# Reading a minibinder's interface with lysozyme

The target was a bacterial lysozyme: MTEALMNRIKAQLVRHEGLRLKPYRCTAGKLTIGIGRNLDDRGISQKEAYMLLENDIQNCEKQLMDEIPEVYNKLDEVRQSVLLNMCFNLGIQGLLEFKNTLAFIGTGDWERAANGMLASKWAKQVGMRAIELSELMRKGK

The starting minibinder was: MEEVKEQLEEVKRLEKEAEELPGDGPEVIDKFLEFLDAARKLNRDALKNNSPEEIKEWLKKELPGAAMILEFLVEEVLEEIKEENQ

Modelled complex:
Amino acid sequence: MTEALMNRIKAQLVRHEGLRLKPYRCTAGKLTIGIGRNLDDRGISQKEAYMLLENDIQNCEKQLMDEIPEVYNKLDEVRQSVLLNMCFNLGIQGLLEFKNTLAFIGTGDWERAANGMLASKWAKQVGMRAIELSELMRKGK
Amino acid sequence: MEEVKEQLEEVKRLEKEAEELPGDGPEVIDKFLEFLDAARKLNRDALKNNSPEEIKEWLKKELPGAAMILEFLVEEVLEEIKEENQ
Repeated sequence: MTEALMNRIKAQLVRHEGLRLKPYRCTAGKLTIGIGRNLDDRGISQKEAYMLLENDIQNCEKQLMDEIPEVYNKLDEVRQSVLLNMCFNLGIQGLLEFKNTLAFIGTGDWERAANGMLASKWAKQVGMRAIELSELMRKGK
Repeated sequence: MEEVKEQLEEVKRLEKEAEELPGDGPEVIDKFLEFLDAARKLNRDALKNNSPEEIKEWLKKELPGAAMILEFLVEEVLEEIKEENQ
């Protein structure tokens, strides 16, 4: 496979298959996404799953840096992982509803931050995930 | 468990008060902290005469809406007691 052939076939397939960023059903009725990717029959590979994960984590970090940079950027990496995990799970707008919890994180009141996480409706919905994340927030390790 | 029955009623009252407060404001967070502190004290006292398994089963029956958090707190208090005895 040469670079020239790769670029030629990419351009052909984008034109023939289209680019669809949301799932759709192709003419054969198969669930499809992207540039003709048949999800029903092929799904995604392990390598592709990790590429998606890295992109999604990077998007969460960008959102955290855009919305609460003074809180996020000052944290140790363990506590940063807690906010990234919550953003991934809730979305950035869901995370931003934790206004008082985020304020406690911003001031280093780890006990109240962890308890704010556990007091939430989110914690009841996700169970052990919230307990684990709150302990990482409280202890930093 | 008779020795901690009054503490259980306080934990139930604090849980109910926290549930009646809206949002994640300072009031609900502080009330939830009171609830957790009362639960830790209850667990510490109950562990004097009862096994962790007995306490977890009891809390699951008495406070099913908070059972997961309360069972975790039993393990937390047990670890604290072990560290104090080193």

Every structure and every effect on binding described here came from computational prediction, and none was measured.

## The binder's helices

G25->Y + P26->Q + I29->Y left the design a weaker binder in the prediction. At the start of binder helix 2, P26 had rested on target N100, and I29 on target F104 and G116, while loop residue G25 had grazed N100. The candidate had no reliable pose, perhaps because its larger side chains crowded this close approach.

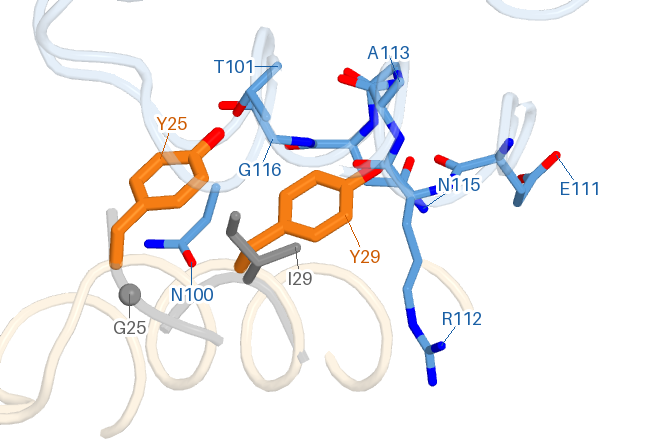
I29->Y and G25->Y overlaid on the earlier pose near target N100, R112 and G116, with old side chains gray, new ones orange and target residues blue. Each close-up shows one of several predicted models, with close polar atoms joined by dashes; a bond that most other predictions lack is treated as absent in the text.

The predicted consequence of E19->K + F32->Y was weakened binding. On binder helix 1, E19 had formed a salt bridge with target K124, while F32 on helix 2 had covered target L118 and A119. Either the reversed charge or a hydroxyl on that nonpolar patch could explain why no convincing complex emerged.

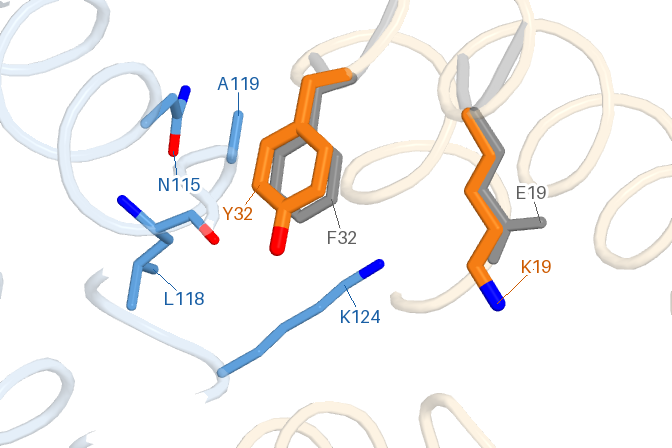
F32->Y and E19->K on the earlier pose, beside target L118, A119 and K124.

Against the target, I55->V made for an essentially unchanged binder in the model. Neither side chain at this helix 3 position kept steady contact with lysozyme, and the mutation was not carried forward.

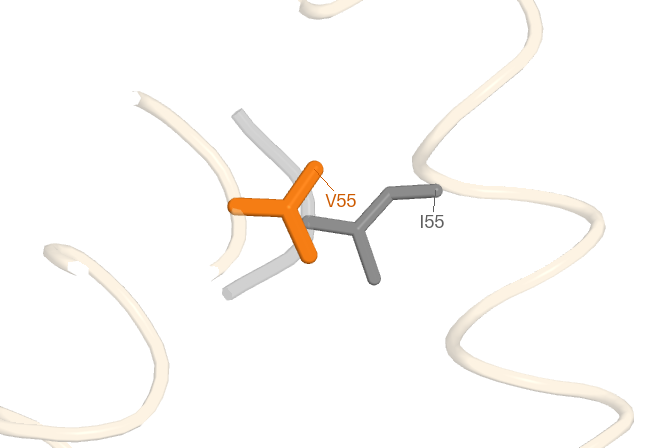
I55->V, with no target residue close enough to draw.

The E19->V + F72->P form was predicted to grip less tightly, and its placement was uncertain. Valine removed the charge facing target K124. Proline removed a ring that had lain against target I131 and E135, and may also have bent binder helix 4.

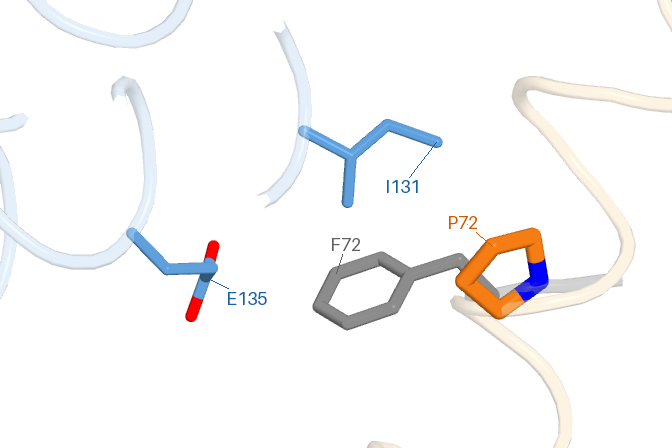
F72->P on the earlier pose, facing target I131 and E135.

L33->P + I69->K + E76->D left a weaker predicted binder with no settled pose. Binder L33 had only brushed target N115, I69 had skimmed target L118 and I131, and E76 had sat near the like-charged target E135. A proline within a helix and a charge beside nonpolar residues were both plausible liabilities.

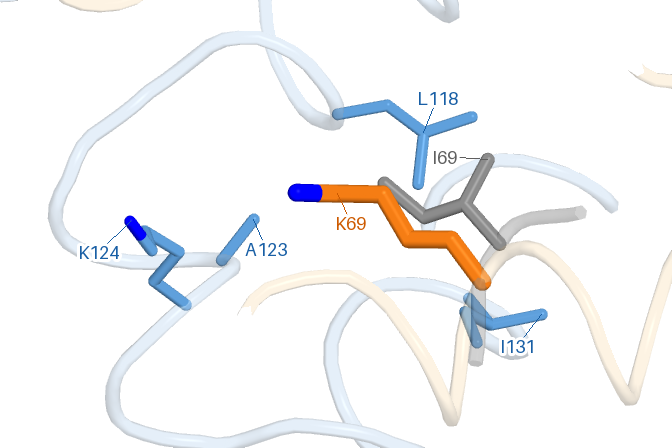
I69->K near target L118, K124 and I131.

## The loop and its neighbors

The computed consequence of D24->E + F32->I + D45->A was weakened binding, with no dependable complex. In the binder's loop, D24 had nestled against target F98 and hydrogen-bonded to target N100 and the backbone of K99. Isoleucine also removed the ring over target L118 and A119, whereas binder D45 had no steady contact to lose.

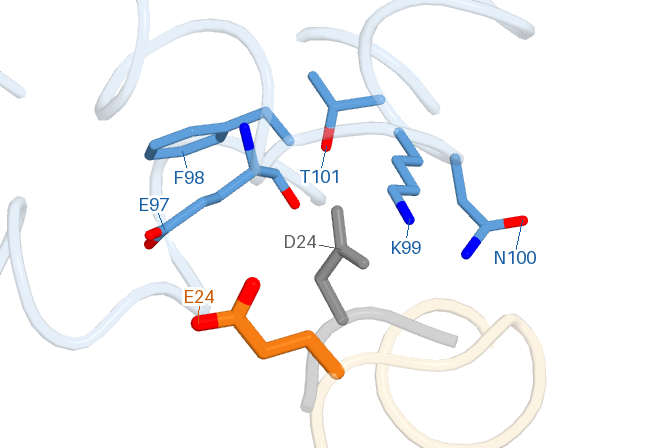
D24->E on the earlier pose, beside target F98, K99 and N100.

D24->E alone made for a worse binder in the prediction, again without a clear pose. The charge was the same, so the extra methylene probably pushed the carboxylate out of position for bonding to target K99 and N100.

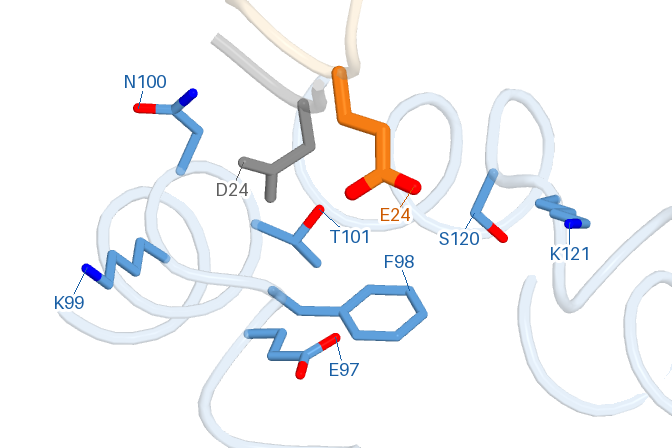
D24->E among target F98, K99, N100 and T101.

The D24->N + P26->H + M68->W form was expected to hold lysozyme less tightly. It neutralized binder D24, replaced the proline against target N100, and put a bulky ring where helix 4's flexible M68 had fitted against target G127, M128 and I131. Any of these could have caused its uncertain placement.

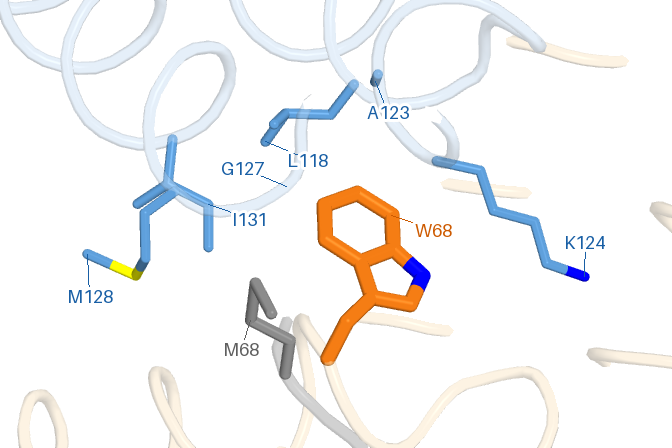
M68->W near target G127, M128 and I131.

D30->W + F32->L left the binder weaker in the model, with no trustworthy pose. Tryptophan could not replace binder D30's salt bridge to target R112, and leucine offered target L118 and A119 less surface than phenylalanine had.

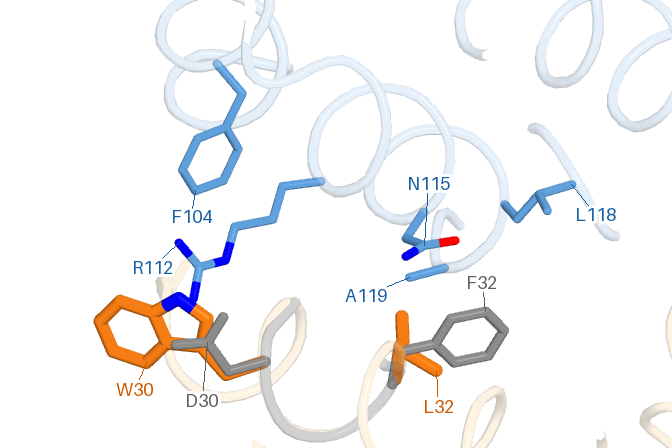
F32->L and D30->W on the earlier pose, near target R112, L118 and A119.

For D24->M, the predicted consequence was weakened binding. Methionine could not reproduce aspartate's side-chain hydrogen bonds to target K99 and N100, and the pose became doubtful. Together with the glutamate result, this suggested that the site needed both short reach and polarity. The starting sequence remained the working design.

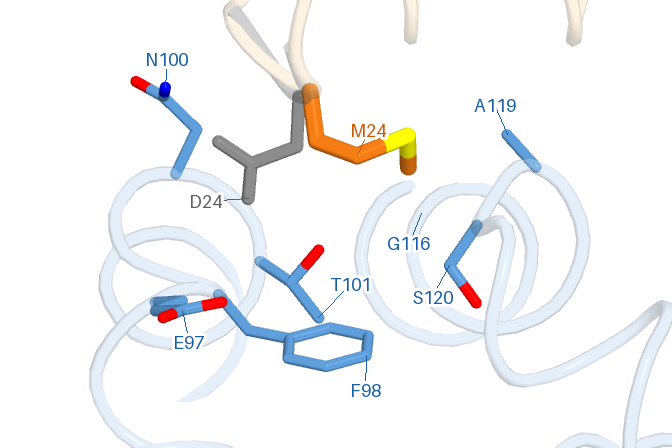
D24->M on the earlier pose, near target F98, N100 and T101.

## Along helices 2 and 4

Against the target, V28->K made for a better predicted binder and became the working design. Valine on helix 2 had made no steady contact, and lysine only grazed target A119, too little to explain the gain. Binder D24 did acquire a hydrogen bond to the backbone of target T101, so the benefit may have been indirect.

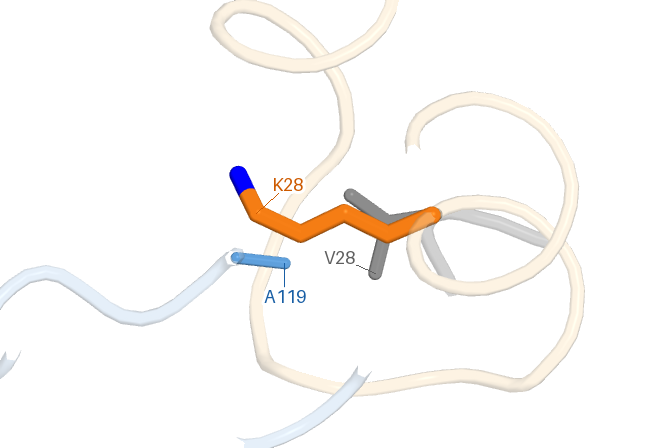
V28->K beside target A119.

The K28->I form was modelled as gripping far less tightly, and it could not be placed reliably. Lysine's light touch on target A119 hardly accounted for so large a drop. Isoleucine, like valine, is nonpolar and branches near the backbone, so a flexible, charged side chain may have suited this spot better.

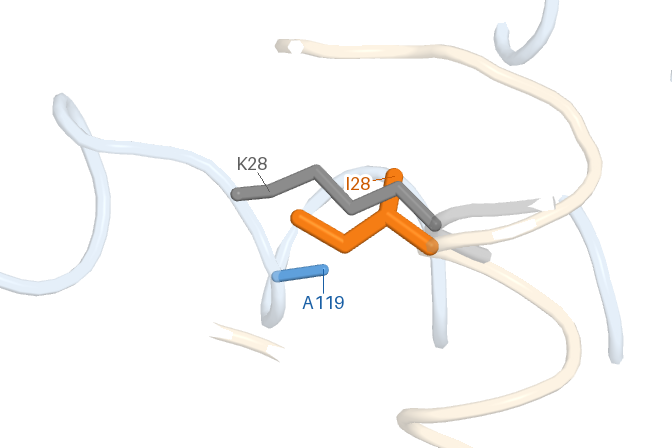
K28->I beside target A119.

L33->G + M68->E left a far stronger binder in the prediction, and both mutations entered the working design. The contacts did not explain why. Glycine brushed target N115 as leucine had, and glutamate kept target G127 but lost M128. Binder D24 gave up hydrogen bonds to target N100 and T101, P26 came away from N100, and binder D37 approached the like-charged target E111.

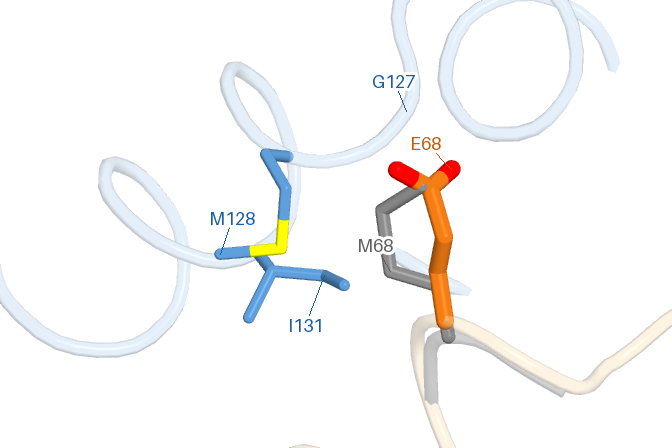
M68->E near target G127, M128 and I131.

The computed consequence of reverting with E68->M was roughly preserved binding, so the working design kept glutamate. Methionine reached target M128 and I131 as well as G127, and binder I29 picked up target R112, without evident benefit. This pointed to L33->G as the source of the previous gain, possibly because removing the side chain let helix 2 settle differently.

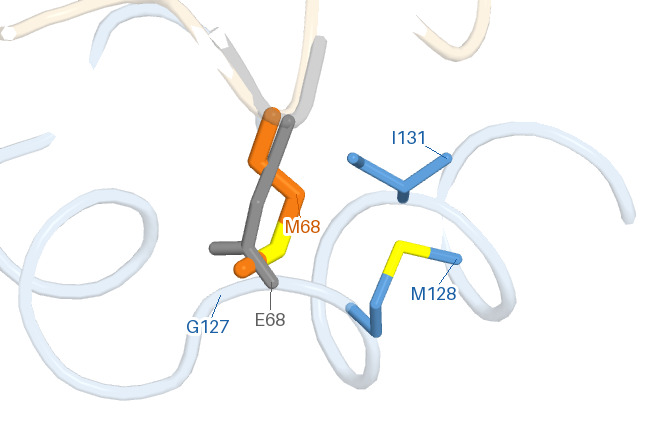
E68->M against target G127, M128 and I131.

## Across the binding face

E19->F + G25->N + I29->K made for a far worse predicted binder, lacking a credible pose. It removed the acid paired with target K124, enlarged the glycine beside target N100, and put a charge where isoleucine had lain against target F104, N115 and G116. Burying that lysine may have been costly, though it was never tested alone.

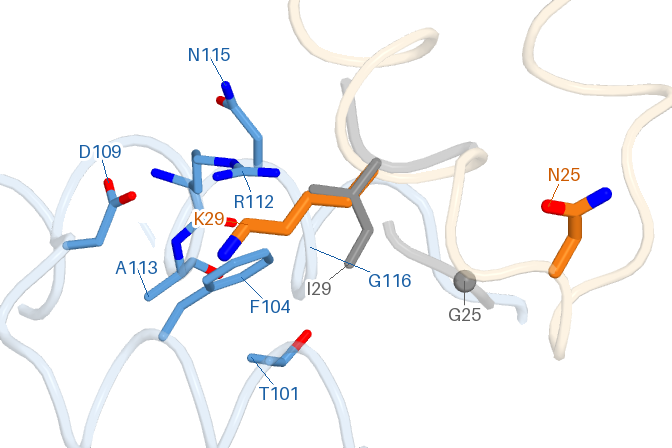
I29->K and G25->N on the earlier pose, near target F104, R112 and G116.

The E19->G + F32->Y + F72->L form was predicted to grip far less tightly. The salt bridge to target K124 vanished, although tyrosine still covered target L118 and A119. Binder L72 kept target I131 but traded E135 for G127 and M128, while binder E68 lost G127. New packing by binder P26, I29 and L36, on target F104, R112 and L118 respectively, evidently did not compensate.

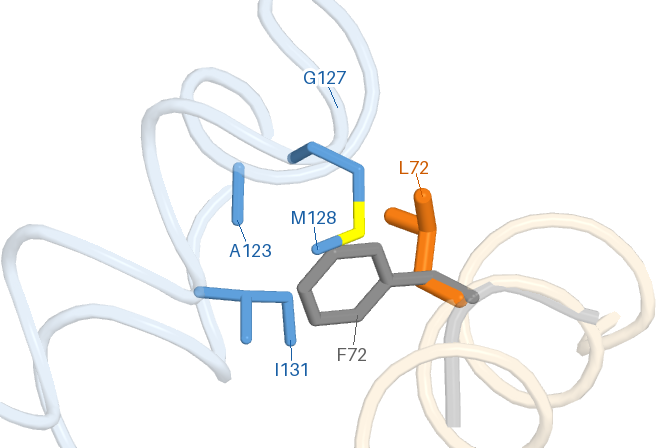
F72->L near target G127, M128 and I131, with the old binder laid onto the new pose.

## Around the loop

G23->D + G25->S + E68->M left the binder stronger in the model, and all three joined the working design. Where glycine had made no steady contact, binder D23 leaned on target S120 and hydrogen-bonded to the backbone of target K121. Serine merely grazed target N100, as glycine had, but binder D24 and P26 now nestled against it, and D24 regained the backbone of target T101. Methionine again reached target M128 and I131. Since E68->M alone had been neutral, the loop mutations probably mattered most, though they were not separated.

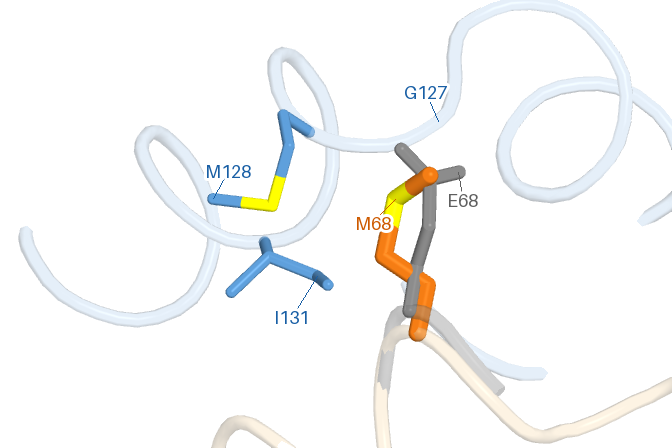
E68->M beside target G127, M128 and I131.

The predicted consequence of D24->N + K28->I was weakened binding, and neither mutation was kept. Binder N24 retained its backbone hydrogen bond to target N100 but exchanged aspartate's other contacts along target F98 to T101 for a bond to the backbone of target E97. Isoleucine sat against target A119, as lysine by then did. Binder E19 also lost target K124, and D23 lost target S120. K28->I had already hurt alone, so asparagine could not take all the blame.

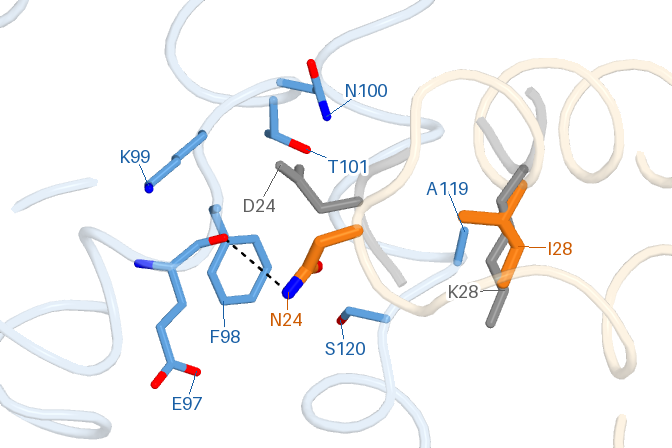
D24->N and K28->I near target E97, N100, T101 and A119.

## What this lysozyme wants

The best design carried G23->D + G25->S + V28->K + L33->G. It had a confidently modelled interface and was predicted to bind far better than the start.

Its sequence was: MEEVKEQLEEVKRLEKEAEELPDDSPEKIDKFGEFLDAARKLNRDALKNNSPEEIKEWLKKELPGAAMILEFLVEEVLEEIKEENQ

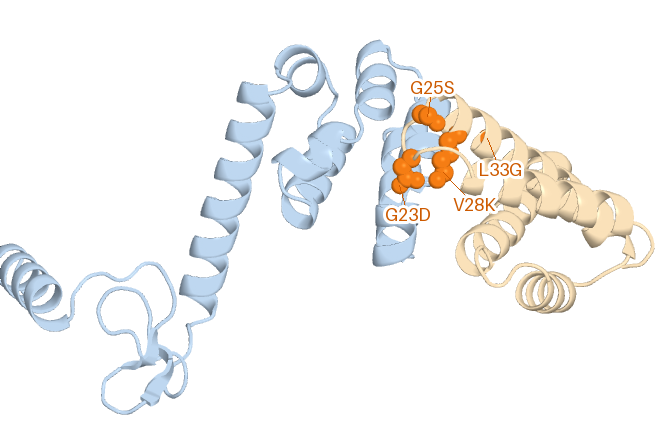
The final complex, with the target pale blue, the binder pale orange and side chains that differ from the start as orange spheres.

The predictions favored a binder loop with short acidic side chains that bonded to the target's backbone: D24 along target K99 to T101, and probably D23 at target K121. On binder helix 2, they favored lysine at 28 and glycine at 33, for reasons the contacts left unclear.

The favored nonpolar face placed binder I29 on target F104 and G116, F32 on target L118 and A119, and I69 and F72 around target I131. Binder E19, D30 and E76 supplied acids for target K124, R112 and R138, respectively. These positions were only mutated in combination, so their individual importance was less certain. Binder position 68 accepted either methionine or glutamate.

The clearest things to avoid were longer side chains at binder position 24 and branched nonpolar ones at 28. More tentatively, the predictions also disfavored new prolines within the contacting helices, charges at 29 or 69, and loss of the acid at 19.